Side-chain swaps in a minibinder against Chryseobacterium lacus thioredoxin

The target is a thioredoxin from Chryseobacterium lacus, possibly one domain of the full protein. The site combines charged helical surfaces with neighbouring loops, and the binder is a helical chain of 64 residues. All structures and outcomes here are computed by a prediction model, not measured, and real binding may differ.

Target sequence: MKNKLTKIVIVAGVIAIQPALAQETPNKETTQQKNNMLIGIHTSDEFEKAPYSDWYQKEYAEYTPDKASIEALKGTQLNQSRLTVFLGTWCGDSHREFPRFMKILHALDFPEDQLTIYALDRNKQSPDGDEKKFNILRVPTFIIHQDGNETGRIIEYPQSGWLEKDLLEILNRTP

Starting binder: MPLPEFLQRLRYMILIAERYGLPPEDIAEIAARIIADYLRYGDLDGDYWAYIYQLIRYRASLYQ

Here is the predicted structure of the unmutated complex.
């Protein structure tokens, strides 16, 4: 098969061009990927079901919240706050941080009627433009409101290395 | 990617690797790879960091 050697040279030149073209899309999203992308407001229990349970339940089980931070958070007004989450079911950072965030909330017995979860498309948009109302540029984003006012947010990952420590810092700020 | 943002991401990956119980030699190898990639390409996107996280989880699974 003499074409292999000749086409290897030609393909190498084309390969240098193709990586730039291939970045336009991993081509089209498959029907399964589109059907599995959550958009809009959702509840935490939806992530315990397939297909989201594959990443949600694994990460949830593996995370051990920092006990000292959990105890300190019980002394704050976190359970009287409104929490808003923006995530992408396509987003690797969301797959890691959102289940961890939920495990922290569960350890605190956080009232989930005070939690709103927005799922965004790959352009980080929702049909109602909720991401614009909260100035969301990256996912996941976790926002804390007290008395109707945003008191802090965690963008993409915790700066301290622990979500519960970042939450504690936000809750301990002097207004 | 600005250098301060890169260093925060690197620090977080190192912390994750420690939590998963990777030995210091594996952590150093992964950190060196991340630094080399930053120096070569200048910008590391979310897919890159997701790959690094999965690499850490895979490496950790070899010690369980």
């Amino acid at each position: 098969m003499k074409n292999k050697l000749t086409k290897i040279v030609i393909v190498a030149g084309v390969i240098a061009i193709q990586p730039a073209l291939a970045q336009e899309t991993p081509n089209k999203e498959t029907t399964q990927q589109k059907n599995n992308m959550l958009i809009g407001i959702h509840t935490s229990d939806e992530f315990e079901k397939a297909p989201y349970s594959d990443w949600y339940q694994k990460e949830y089980a593996e995370y051990t919240p920092d006990k000292a931070s959990i105890e300190a958070l019980k002394g704050t007004q976190l359970n009287q706050s409104r929490l808003t989450v923006f995530l992408g079911t396509w987003c690797g950072d969301s797959h890691r941080e959102f289940p961890r965030f939920m495990k922290i909330l569960h350890a605190l017995d956080f009232p989930e009627d005070q939690l709103t979860i927005y799922a965004l498309d790959r352009n980080k948009q929702s049909p109602d433009g909720d991401e614009k109302k909260f100035n969301i540029l990256r996912v996941p984003t976790f926002i804390i409101h007290q008395d109707g006012n945003e008191t802090g947010r965690i963008i993409e990952y915790p700066q301290s290395g622990w979500l519960e420590k970042d939450l504690l810092e936000i809750l301990n700020r002097t207004p | 990617m600005p250098l301060p943002e890169f260093l925060q991401r690197l620090r977080y990956m190192i912390l994750i690797a420690e939590r998963y119980g990777l030995p210091p030699e594996d952590i150093a190898e992964i950190a060196a790879r991340i630094i080399a990639d930053y120096l070569r390409y200048g910008d590391l996107d979310g897919d890159y960091w997701a790959y690094i996280y999965q690499l850490i989880r895979y490496r950790a699974s070899l010690y369980q």

On the target, the helices contribute Lys58, Glu59, Glu62, Gly92, Asp93, Arg96, Glu97 and Arg100, while the loops contribute Tyr63, Arg138 and much of the stretch from Glu156 to Trp162. The binder meets them with its first helix, from Glu5 to Tyr20, and with Tyr53 and Arg57 of its third. Every swap is made in the binder, and each design is compared with the parent, meaning the best design up to that point.

The first design combines E5D, I16F and Y20P, and predicted binding is much weaker. In the parent, binder Glu5 forms a salt bridge with target Arg138, Ile16 grazes target Arg96, and Tyr20 hydrogen-bonds to target Glu62. The variant cannot be placed reliably, so its contacts are unknown. Proline may disturb the first helix, but the shorter acid or the bulky phenylalanine could also contribute.

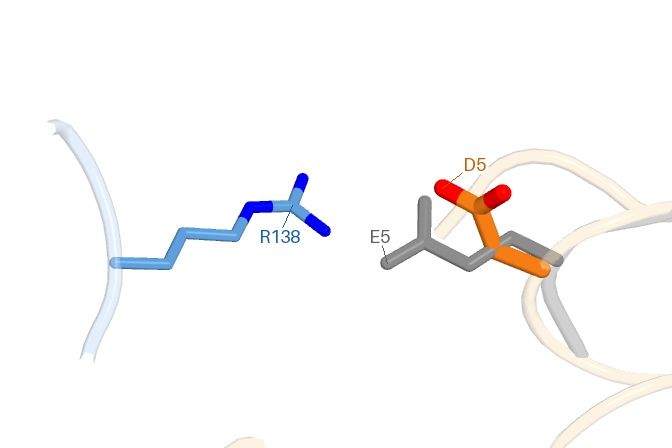
E5D is shown near target Arg138, with the old side chain gray, the new one orange and target residues blue, as in all close-ups. Throughout, dashed lines are the polar contacts of just the one model drawn; some don't hold up in repeat predictions, and the text doesn't count them.

Together, E5Y, R19V and Y53V are predicted to weaken binding greatly. Besides Glu5, they remove binder Arg19, which hydrogen-bonds to the backbone of target Gly161 and lies against Trp162, and binder Tyr53, which hydrogen-bonds to target Glu59 and Arg100. No dependable arrangement emerges. Valine's side chain is short and cannot form such bonds, a plausible but unisolated cause.

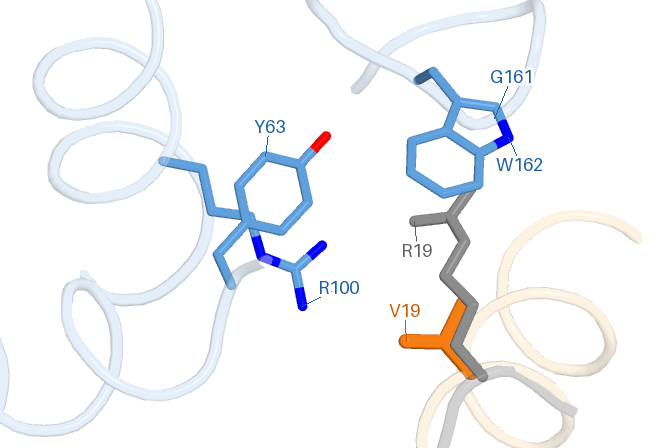
R19V is shown with target Tyr63, Arg100, Gly161 and Trp162.

With Q8R and Y63R, predicted affinity increases. Binder Arg8 rests against target Tyr157 as the glutamine did, and binder position 63 has no lasting contact before or after. The binder moves, and its Tyr12 loses touch with target Arg96. These contacts do not explain the gain, and both swaps pass into the new parent.

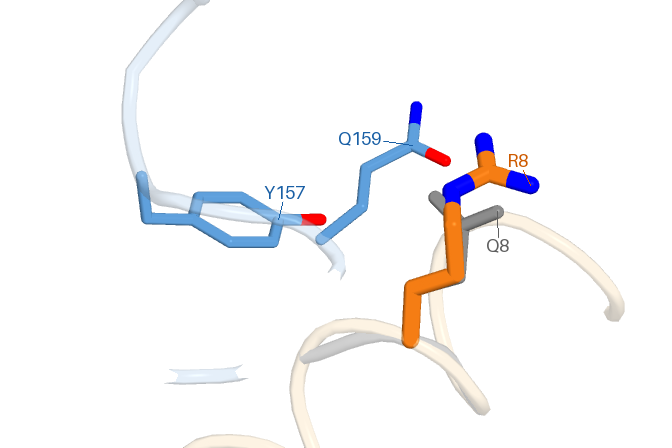
Q8R is shown beside target Tyr157 and Gln159.

The design carrying Y20S and R57M ranks far lower. Binder Ser20 no longer reaches target Glu62, and Met57 only brushes that residue, whereas Arg57 formed salt bridges with both Glu59 and Glu62. The binder also repositions. Leaving this acidic patch without polar partners probably accounts for the loss, though the share of each swap is unknown.

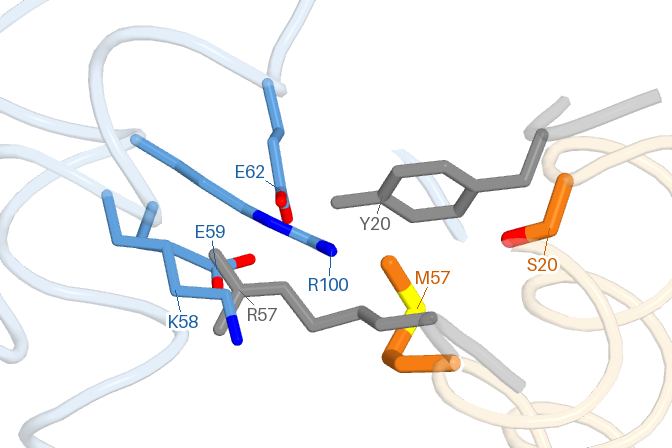
R57M and Y20S are shown with target Lys58, Glu59, Glu62 and Arg100.

I16E alone is predicted to strengthen binding. The isoleucine made only a glancing contact with target Arg96, while the glutamate forms a salt bridge with target Arg100. As the binder resettles, its Leu15 gains contact with target Gly161 and its Arg19 leaves Trp162. An acid appears to suit this basic spot better than a hydrocarbon does, and Glu16 is carried forward.

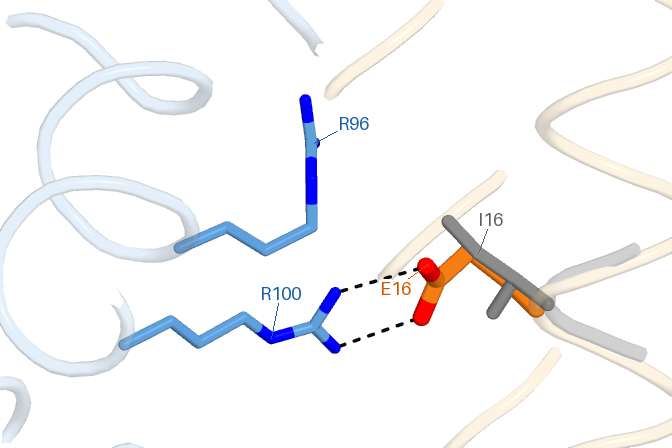
I16E is shown with target Arg96 and Arg100.

Predicted affinity decreases sharply with E5N, R9T and R57M. In the parent, all of these positions form salt bridges: binder Glu5 with target Arg138, Arg9 with target Asp93 and Glu156, and Arg57 with target Glu59 and Glu62. The neutral replacements yield no trustworthy complex, consistent with a loss of charge pairing along the site.

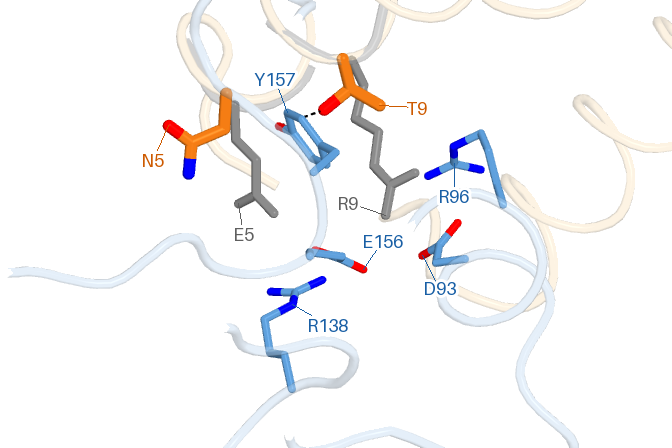
R9T and E5N are shown with target Asp93, Arg96, Arg138, Glu156 and Tyr157.

A design with D26E, A50S and S61A ranks higher. Binder positions 26, in the second helix, and 61, in the third, stay clear of the target. Ser50 lightly touches target Gly92 and Asp93, where alanine touched only Gly92, and the binder's placement changes. Glutamate and alanine generally favor helices more than aspartate and serine, but the contacts offer no clear explanation. This design becomes the parent.

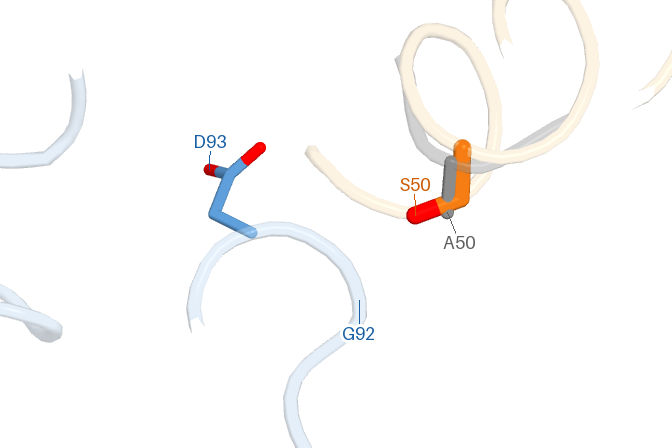
A50S is shown beside target Gly92 and Asp93.

Restoring starting residues through R8Q, E16I and S50A makes predicted binding weaker. Binder Gln8 lies more closely against target Tyr157 and adds a hydrogen bond to the Gln159 backbone, but Ile16 gives up the salt bridge with target Arg100, and Ala50 no longer reaches Asp93. Binder Arg19 and Tyr20 also lose packing with target Tyr63 and Glu62, respectively. The missing salt bridge is a likely contributor, given the result for I16E alone.

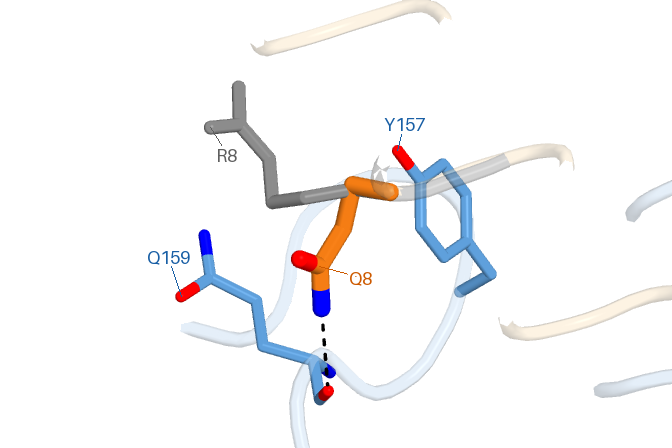
R8Q is shown beside target Tyr157 and Gln159.

For Y12E, S50R and R57Q, predicted binding is far weaker. The parent's Tyr12 hydrogen-bonds to target Glu97 and Arg100 and nestles against Tyr157, Pro158 and Gly161. The swaps replace that ring with an acid, enlarge position 50 near target Gly92, and remove the charge that Arg57 offers target Glu59 and Glu62. The variant's position is too uncertain to tell these effects apart.

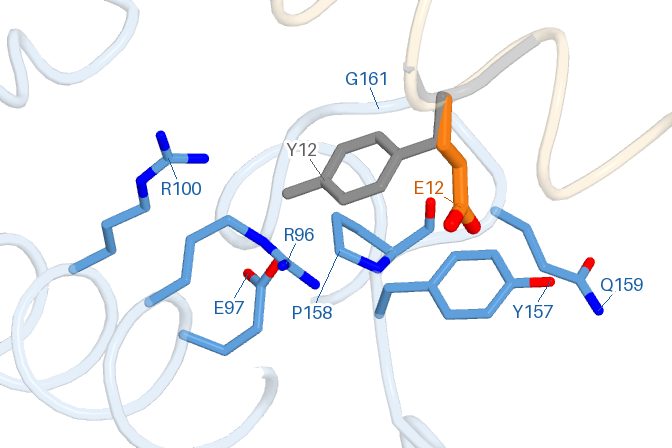
Y12E is shown with target Arg96, Glu97, Arg100, Tyr157, Pro158 and Gly161.

The pair R8V and Y12L is predicted to weaken binding. Binder Val8 and Leu12 both sit against target Tyr157, but leucine keeps none of the tyrosine's hydrogen bonds or its other packing. In the altered arrangement, binder Arg11 gains a hydrogen bond to the target Gln159 backbone and Arg19 leaves target Tyr63. Hydrophobic bulk alone seems insufficient at position 12, although R8V may share responsibility.

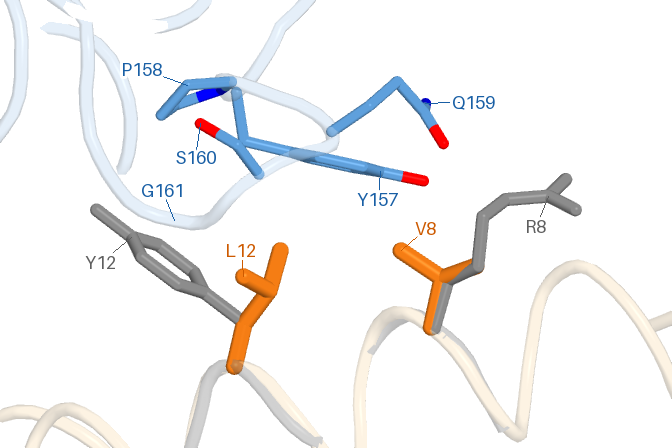
Y12L and R8V are shown along the target loop from Tyr157 to Gly161.

When R19A and S50E are combined, predicted affinity decreases steeply, and no credible binding arrangement is found. Alanine cannot reproduce the contacts of binder Arg19 with target Tyr63 and the Gly161 backbone. Glutamate at position 50 would bring a negative charge near target Asp93, which the small serine only skimmed. Either could be costly.

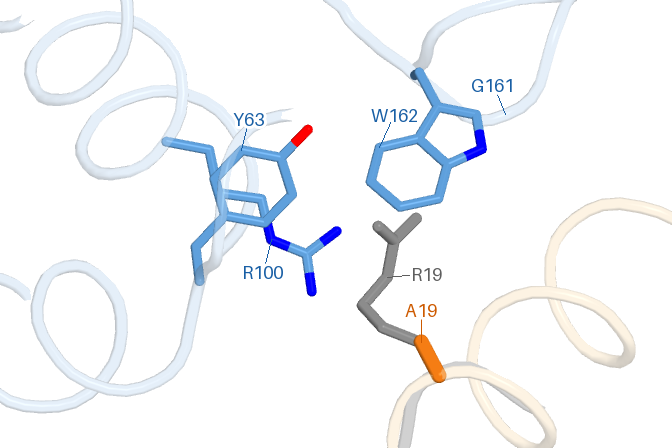
R19A is shown with target Tyr63, Arg100, Gly161 and Trp162.

The single swap R9N ranks far lower. Asparagine still contacts target Tyr157 but loses the salt bridges with Asp93 and Glu156. The binder moves, bringing its Arg8 near the like-charged target Arg138 and drawing its Arg19 away from target Tyr63. A long, positive side chain appears important here, despite the proximity of target Arg96.

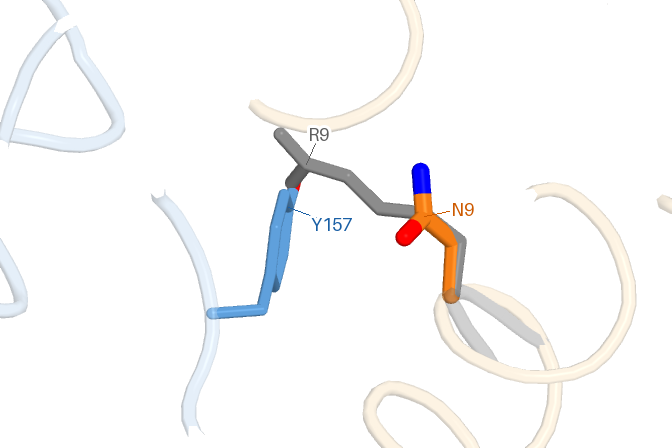
R9N is shown beside target Tyr157.

Y20R leaves predicted binding about the same. The tyrosine's hydrogen bond and packing with target Glu62 give way to salt bridges with Glu59 and Glu62. However, the arginine also approaches target Arg100, and binder Arg19 loses contact with target Tyr63. These gains and costs may cancel, and the parent keeps Tyr20.

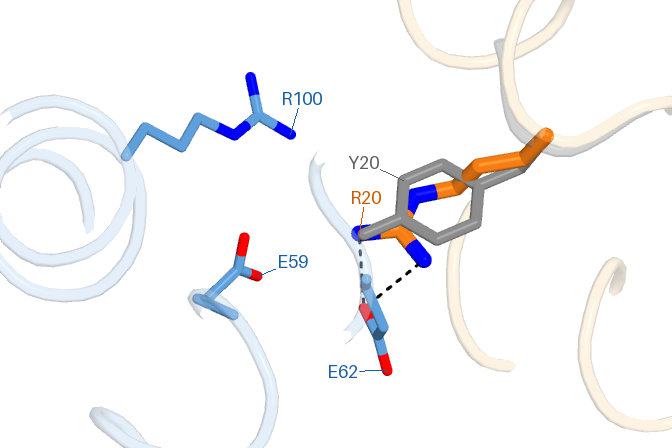
Y20R is shown with target Glu59, Glu62 and Arg100.

With E5Y alone, predicted affinity is essentially unchanged. Binder Glu5 pairs with target Arg138 but sits near the like-charged Glu156, whereas tyrosine hydrogen-bonds to both and leans on Arg138. The salt bridge thus seems replaceable, which points to R19V or Y53V in the earlier design containing E5Y. The parent retains Glu5.

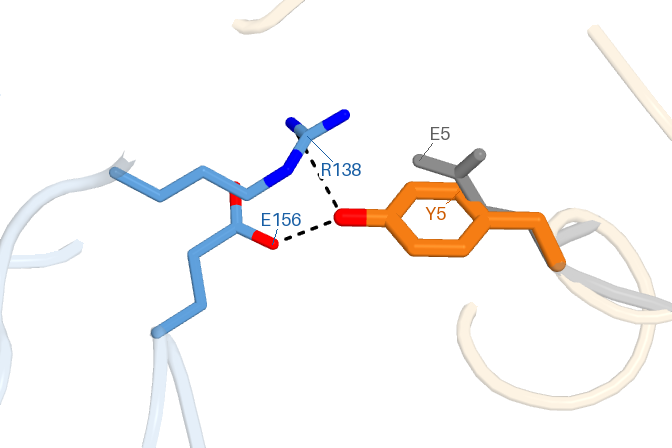
E5Y is shown with target Arg138 and Glu156.

R9K is predicted to weaken binding. Lysine preserves the salt bridges with target Asp93 and Glu156 and the contact with Tyr157, although the binder shifts. The smaller penalty than with asparagine suggests that charge matters. Arginine's broad, flat guanidinium group may span the acids better, but the contacts alone do not explain its advantage.

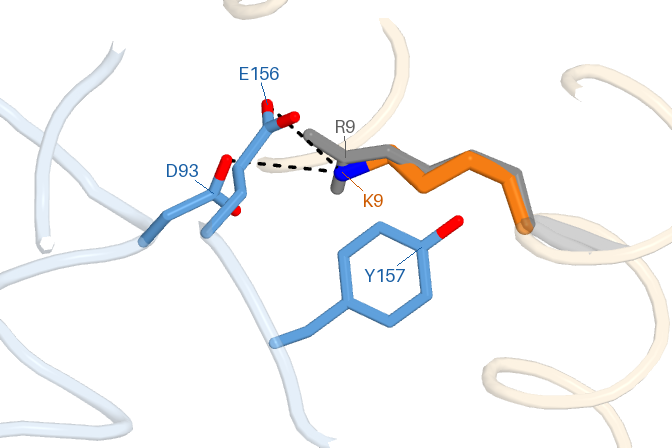
R9K is shown with target Asp93, Glu156 and Tyr157.

After Y53W, predicted binding is weaker. Tryptophan keeps the packing with target Glu59 and Arg96 and adds His95, but loses the tyrosine's hydrogen bonds to Glu59 and Arg100. As the binder adjusts, its Arg57 loses the salt bridge with target Glu59 and its Arg19 leaves target Tyr63. Binder Tyr20 trades packing against target Glu62 for a hydrogen bond to Glu59, and Glu16 meets Arg96. The larger ring apparently does not make up for the missing hydroxyl.

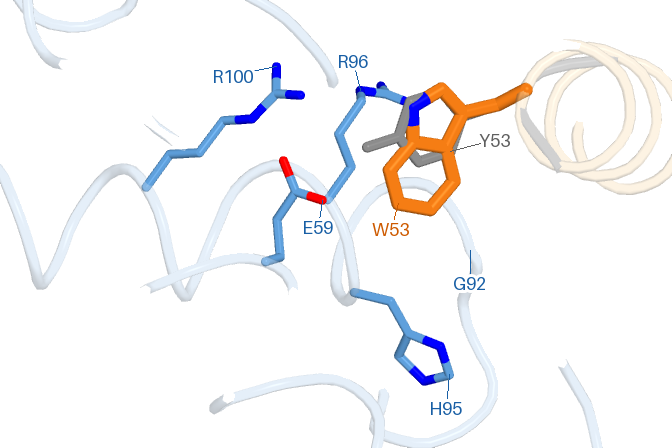
Y53W is shown with target Glu59, Gly92, His95, Arg96 and Arg100.

The best design overall carries Q8R, I16E, D26E, A50S, S61A and Y63R. It ranks far higher than the starting binder, and its interface is modelled with confidence.

Final binder: MPLPEFLRRLRYMILEAERYGLPPEEIAEIAARIIADYLRYGDLDGDYWSYIYQLIRYRAALRQ

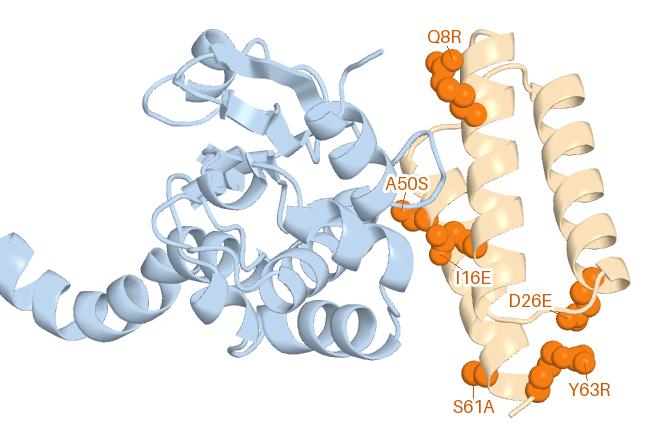
The final complex is shown with the target pale blue, the binder pale orange and the side chains that differ from the start as orange spheres.

For this target, the predictions favor a binder that matches each local charge and uses tyrosines for both packing and hydrogen bonding. Single swaps give the clearest evidence: arginine at binder position 9 for target Asp93 and Glu156, glutamate at 16 for target Arg100, and tyrosine at 53 between target Glu59 and Arg100. Combined swaps suggest keeping binder Tyr12 against target Glu97, Arg100 and the Tyr157 loop, Arg19 at the target Gly161 backbone, and Arg57 facing target Glu59 and Glu62.

There is more latitude at binder position 5, where glutamate and tyrosine fare alike, and at 20, where tyrosine and arginine do. The predictions disfavor asparagine or even lysine at 9 and tryptophan at 53. With less certainty, they also argue against proline or serine at 20, large charged residues at 50, and replacements that strip the polar contacts from positions 12, 19 and 57.